The target is DNA polymerase subunit beta from Oscillatoriales.

Target sequence: MKIREILQQKREEILNLAAQHGASNIRIFGSVARDEEREDSDIDFLVDMESDRSLLDRIGLIQDLEDLLGLSTVLK

Starting nanobody, numbered sequentially along the chain: QVQLQESGGGLVQAGGSLRLSCAASGNISGITAKGWYRQAPGKEREFVAGIGRTLPEYADSVKGRFTISRDNAKNTVYLQMNSLKPEDTAVYYCAAALPGYKGNYWGQGTQVTVSS

Predicted structure:
């Protein structure tokens, strides 16, 4: 199963988690965005964080996304 | 509401070690990340270390010297501080983030003083 298909199936859940942590404009990049992912590839996300949010919100979002997707996740 | 209580601060010689603890109580089920910040006199509060369910992150200045961990049964997060330097002298604050809430919950702080 392609990672892009998983992301589409879970799109609303991903957006909801991002909003809970004060993240918006969530996008993918890297090998997944190019459909070049390998089995051990990270999912690379780019987000905009609200100005009043801390690094703890970013850590929580990374952890929730890894829990939701079952895949290693990088947040930039 | 969430209450955070730090302990374990004190005076230590350079090169020494301290272990800080932060116990969480109240409505803690929604906490997604906990961590430590510090504030030296005349400086802004800065991030030291944080941990989600299992994923730790560290400020560059403490990598390799400090270790964050948690004990879920006690709702407690720990900061093991090794190879302490005078530059680590600060008030250390425990912090917690919850989804849907702007800002962190903060403890009252614990003083760490590292003498040369």
């Amino acid at each position: 199963m392609k990672i892009r298909e998983i992301l589409q199936q879970k799109r609303e859940e991903i957006l909801n988690l991002a909003a809970q942590h004060g993240a918006s404009n969530i996008r993918i990049f890297g090998s997944v965005a190019r459909d070049e992912e390998r089995e051990d590839s990270d999912i690379d996300f780019l987000v905009d964080m609200e100005s009043d949010r801390s690094l703890l919100d970013r850590i929580g979002l990374i952890q929730d996304l890894e829990d939701l997707l079952g895949l290693s996740t990088v947040l930039k | 509401q969430v209450q955070l209580q730090e302990s374990g601060g004190g005076l230590v010689q350079a090169g020494g070690s301290l272990r800080l603890s932060c116990a969480a109580s109240g409505n803690i089920s929604g906490i997604t990340a906990k961590g430590w910040y510090r504030q030296a006199p005349g400086k802004e509060r800065e991030f030291v270390a944080g941990i989600g369910r299992t994923l730790p992150e560290y400020a560059d200045s403490v990598k390799g010297r400090f270790t964050i961990s948690r004990d879920n049964a006690k709702n407690t997060v720990y900061l093991q501080m090794n190879s302490l330097k005078p530059e680590d002298t600060a008030v250390y604050y425990c912090a917690a983030a919850l989804p849907g809430y702007k800002g962190n919950y903060w403890g009252q702080g614990t003083q760490v003083t590292v003498s040369s």

All structures and binding changes here are computed predictions, not measurements.

Problem: Our first template is the starting nanobody. Its A33 (CDR1) rests against target L56 and I59, which its G50 (CDR2) only grazes. Does predicted binding go up, down or stay flat with A33→Y and G50→L?

Solution: Down, sharply, so the template stays. No reliable pose emerges, but two larger side chains may crowd this hydrophobic patch.

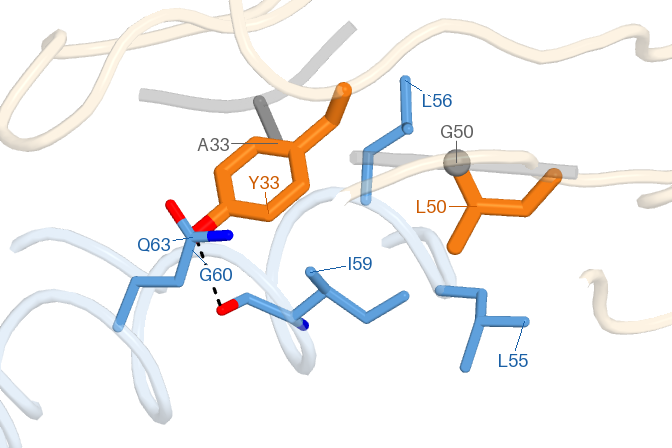
A33→Y and G50→L, with old side chains gray, new ones orange and target residues, including L56 and I59, blue. Throughout, dashed lines are the polar contacts of just the one model drawn; the description keeps to bonds found in a majority of the models.

Problem: Next to A33, binder K34 brushes target L56. Could A33→V with K34→T cost the binder some grip?

Solution: Yes, the predicted grip loosens. The pose is uncertain, though even valine may be too bulky at 33.

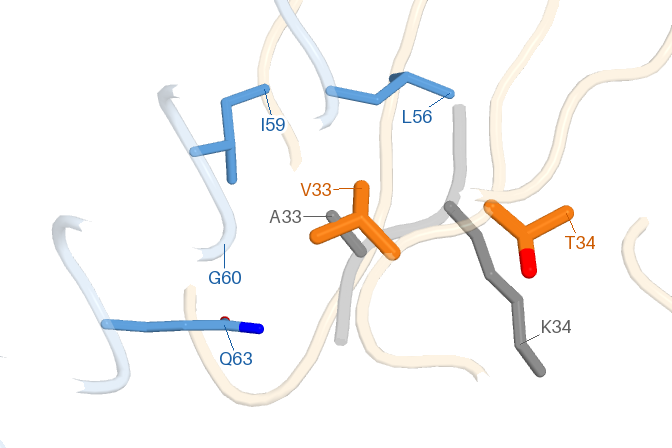
A33→V and K34→T near target L56 and I59.

Problem: Binder G35 (CDR1) skims target L56, while G100 (CDR3) shares a backbone hydrogen bond with target Q20. Do G35→P and G100→A bring stronger binding than the template's?

Solution: No, predicted binding weakens greatly, with no dependable pose. Either position may need glycine's backbone freedom.

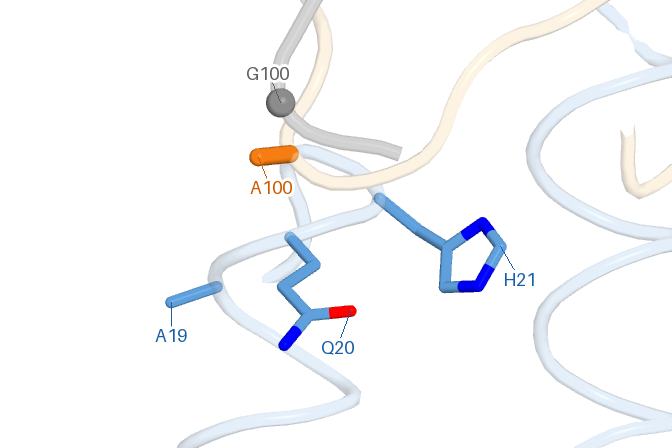
G100→A, laid onto the template's pose, near target Q20 and H21.

Problem: Binder L55 (CDR2) contacts target I62 and makes a backbone hydrogen bond to Q63. In CDR3, K102 leans on target R53, and G103 has no steady partner. Up, down or flat for L55→Y, K102→R and G103→K?

Solution: Down, in the prediction. Without a trustworthy pose, the contacts cannot say why.

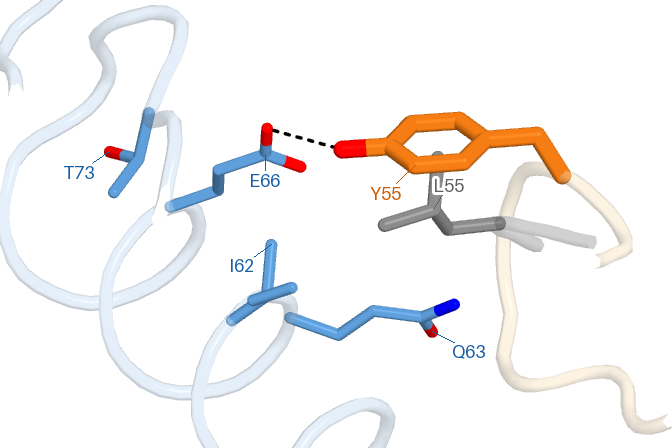
L55→Y near target I62, Q63 and E66.

Problem: Could L55→P alone, at that same contact with target I62 and Q63, loosen the grip?

Solution: Yes, the modelled grip loosens drastically. The pose is unresolved, but proline lacks a backbone NH and restricts the loop, which could disrupt bonding to Q63.

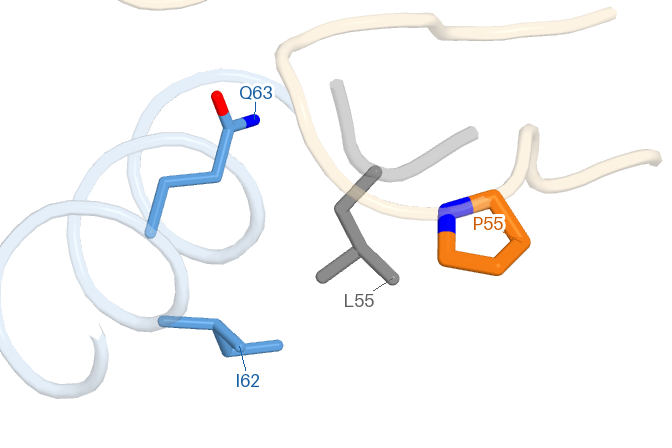
L55→P near target I62 and Q63.

Problem: Binder T32 (CDR1) touches target H21, A33 meets target L56 and I59, and I51 (CDR2) grazes I59. Do T32→A, A33→R and I51→L strengthen binding?

Solution: No, computed binding is far weaker. No clear pose forms, but a long, charged arginine seems poorly suited to that greasy patch.

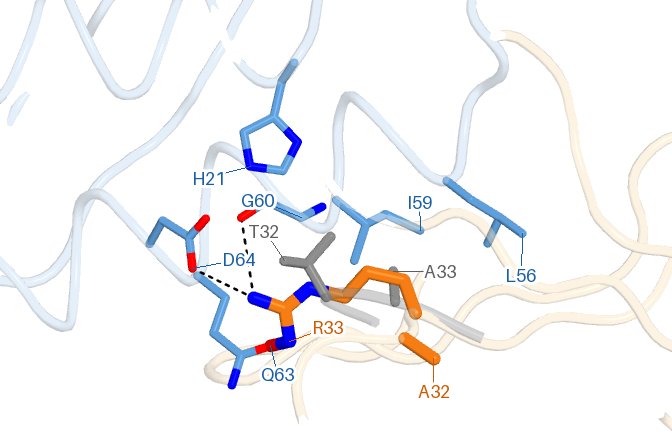
A33→R and T32→A near target H21, L56 and I59.

Problem: Binder G52 (CDR2) lightly touches target I59 and Q63. Does G52→V, with T32→S beside target H21, send binding up, down or nowhere?

Solution: Down, as modelled. The mutant's placement is uncertain, though branched valine may not fit so near the target helix.

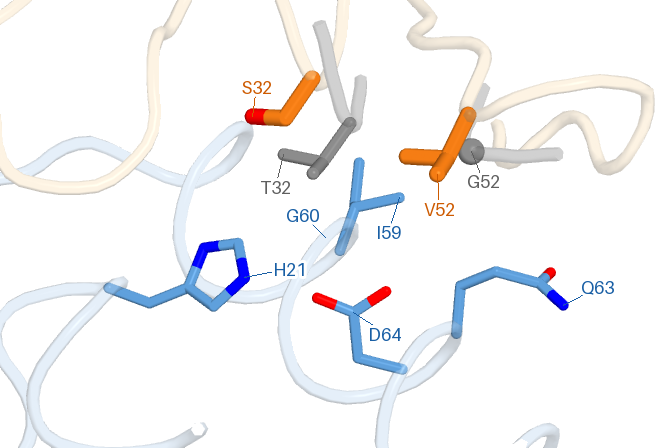
G52→V and T32→S near target H21, I59 and Q63.

Problem: Binder G103 makes no lasting target contact. Could G103→Q cost any grip?

Solution: No, the predicted grip stays about the same, and the edit is dropped. Glutamine finds no steady partner either, which probably explains the tolerance.

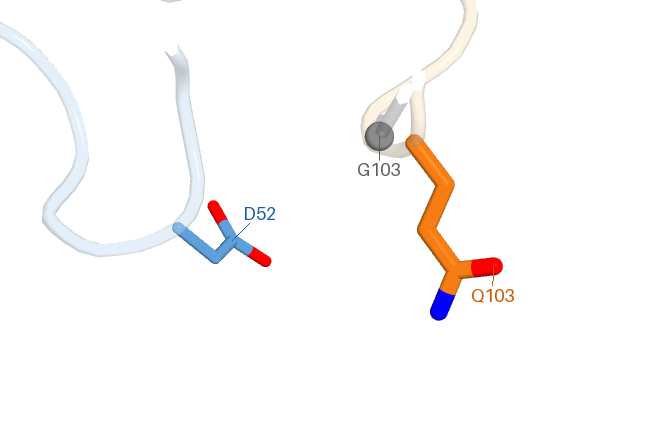
G103→Q near target D52.

Problem: In CDR3, A97 rests on target L56, G100 bonds to target Q20's backbone, and G103 sits free. Do A97→I, G100→N and G103→Y improve on the template?

Solution: No, predicted binding drops steeply, leaving no credible pose. Both mutants replacing G100 fare badly, which suggests the glycine matters, although neither isolates it.

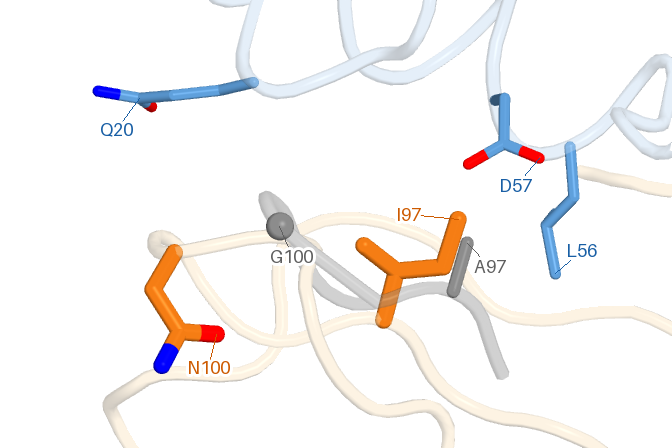
A97→I and G100→N near target Q20, L56 and D57.

Problem: Binder I51 and G52 both skim target I59, and A96 (CDR3) skims target L56. Up, down or flat for I51→L, G52→S and A96→F?

Solution: Down, by the computation. Added bulk might be responsible, but the pose is too uncertain to tell.

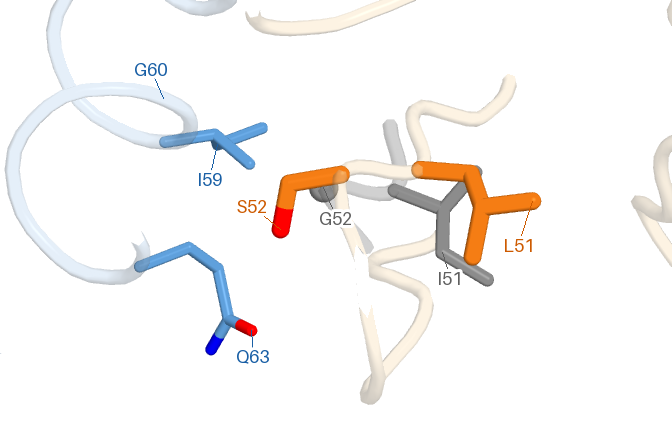
G52→S and I51→L near target I59, G60 and Q63.

Problem: Binder T32 contacts target H21, G52 brushes target I59 and Q63, and K102 lies against target R53. Could T32→A, G52→A and K102→R weaken the hold?

Solution: No, the predicted hold tightens, and this mutant becomes the template. R102 forms salt bridges with target E50 and D52, and A52 nestles against target I59 and Q63, while A32 only grazes target H21 and G60. Binder T54 gains a hydrogen bond to Q63, and binder E57 loses its salt bridge to target R58.

Arginine's broad, positive tip plausibly suits the acidic loop, and alanine's methyl may fill a small gap, but the edits cannot be credited separately.

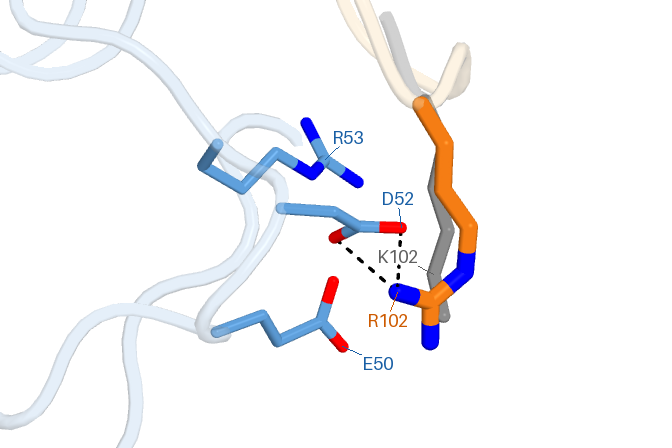
K102→R near target E50, D52 and R53.

Problem: Binder E57 (CDR2) now just rests on target I59, and Y101 (CDR3) makes a backbone hydrogen bond to target R53. Do E57→L and Y101→E bring stronger binding?

Solution: Yes, stronger binding is predicted, and both edits join the template. Both contacts persist. Binder P99 gains target H21, while binder F47 and A52 lose I59. Leucine is probably a better neighbor for hydrophobic I59 than an unpaired charge, though E101 may contribute too.

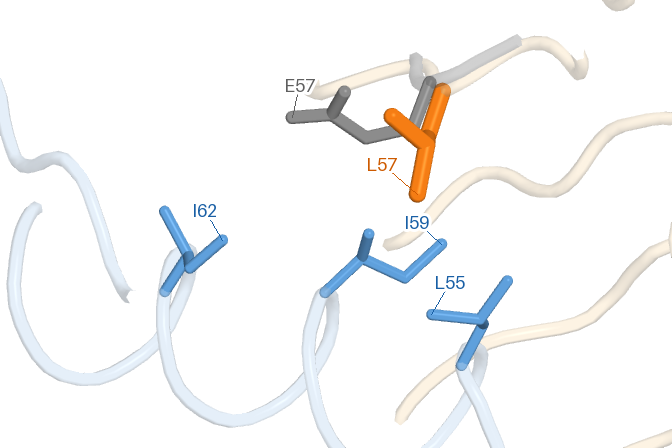
E57→L near target L55, I59 and I62.

Problem: Binder L55 lies against target I62 and Q63, and binder L57 against target I59. Up, down or flat for L55→Q and L57→D?

Solution: Down, in the model, so the leucines stay. Q55 adds a hydrogen bond to target E66 but loses I62, and D57 puts a charge against I59. Binder R102 also nears the positive target R53. The new bond apparently cannot repay those costs.

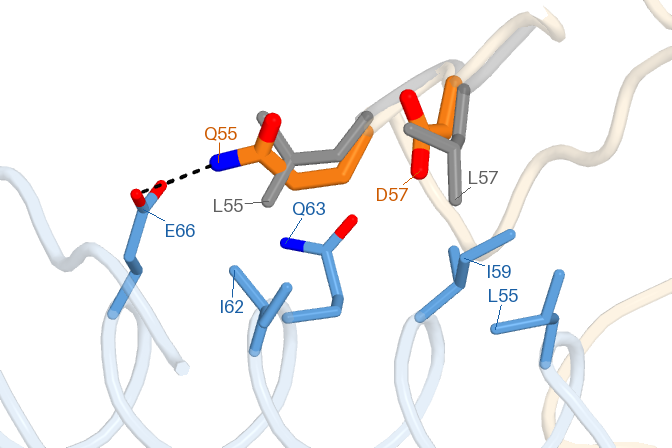
L55→Q and L57→D near target I59, I62 and E66.

Problem: In CDR3, A97 contacts target L56, and L98 skims target R53 and D57. Could A97→I and L98→D cost some grip?

Solution: No, the expected grip is roughly unchanged, and the template stands. I97 also reaches target D57, D98 has no steady partner, and binder G100 and E101 lose their backbone hydrogen bonds. Gains and losses may cancel.

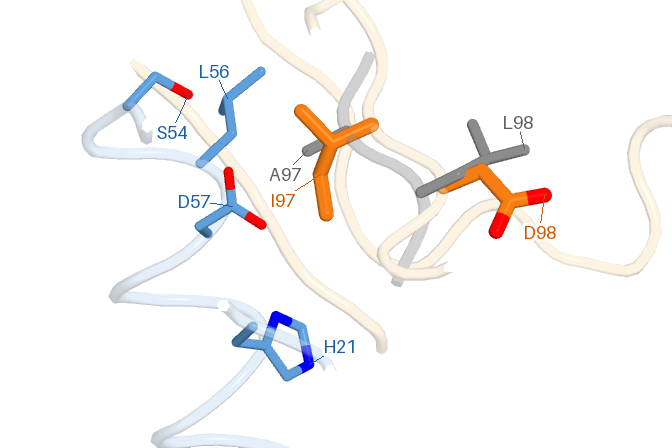
A97→I and L98→D near target L56 and D57.

Problem: At those same positions, facing target L56, R53 and D57, do A97→R and L98→F strengthen binding?

Solution: No, predicted binding is much weaker. R97 makes a salt bridge with target D57, but both it and binder R102 sit close to target R53. F98 finds no lasting contact, and binder A33 loses target I59. Repulsion between the arginines probably outweighs the bridge.

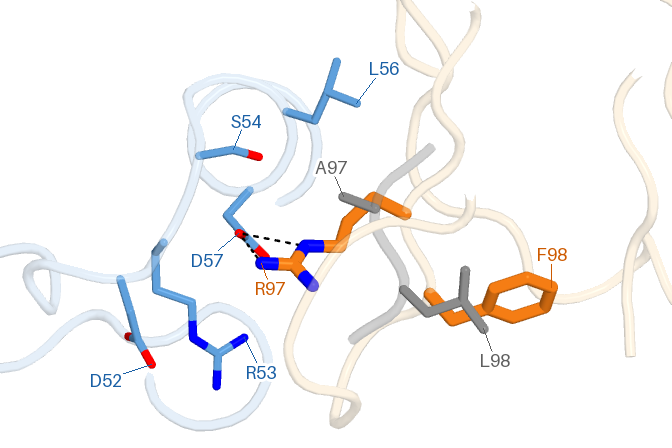
A97→R and L98→F near target R53, L56 and D57.

Problem: Binder P99 (CDR3) sits against target Q20 and H21. Up, down or flat for P99→I?

Solution: Up, in the prediction, and the edit is kept. I99 retains Q20 but not H21, binder A97 gains target D57, and binder A33 loses target I59. These contacts don't clearly explain the gain; perhaps removing proline lets the loop settle better.

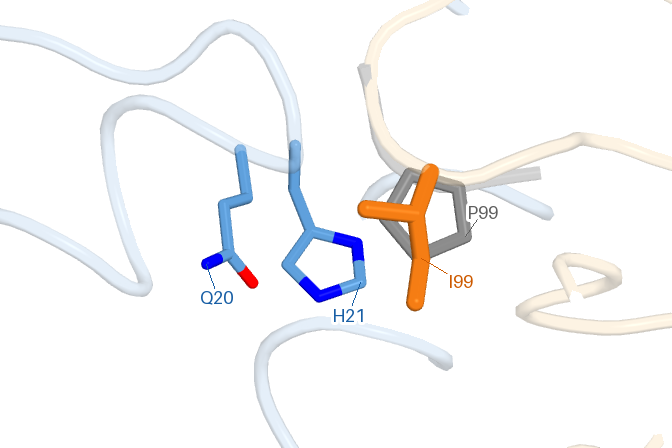
P99→I near target Q20 and H21.

The best design carries T32→A, G52→A, E57→L, P99→I, Y101→E and K102→R. It is predicted to bind far better than the start, with moderate confidence in its interface.

Final sequence: QVQLQESGGGLVQAGGSLRLSCAASGNISGIAAKGWYRQAPGKEREFVAGIARTLPLYADSVKGRFTISRDNAKNTVYLQMNSLKPEDTAVYYCAAALIGERGNYWGQGTQVTVSS

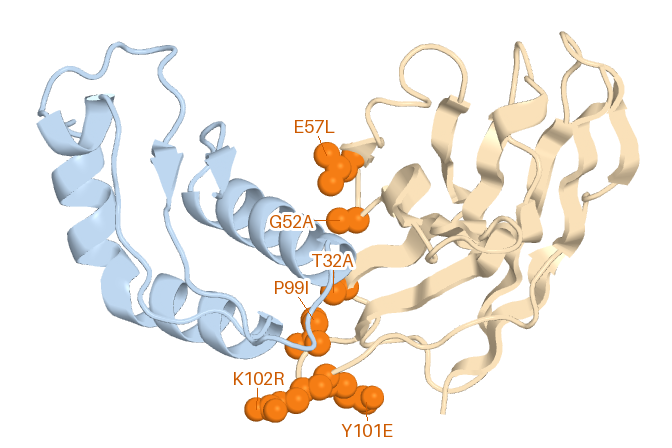
The final complex, with the target pale blue, the binder pale orange and changed side chains as orange spheres.

The predictions favor nonpolar cover for the target's helical L55, L56, I59 and I62, supplied by binder A33, L55, L57 and A97 with framework Y37 and F47. Alongside, a small alanine at binder 52 meets target Q63, binder residues 53 to 55 make backbone hydrogen bonds to it, and binder R53 pairs with target D67.

In CDR3, they favor isoleucine at 99 and glycine at 100 against target Q20, and arginine at 102 facing target E50 and D52. Of the retained edits, only P99→I is tested alone.

On the binder, they argue against enlarging 33, replacing G100, proline at 55, polar replacements for both CDR2 leucines, and a positive charge at 97 near target R53. Apart from the proline, those warnings come from combined edits and remain tentative.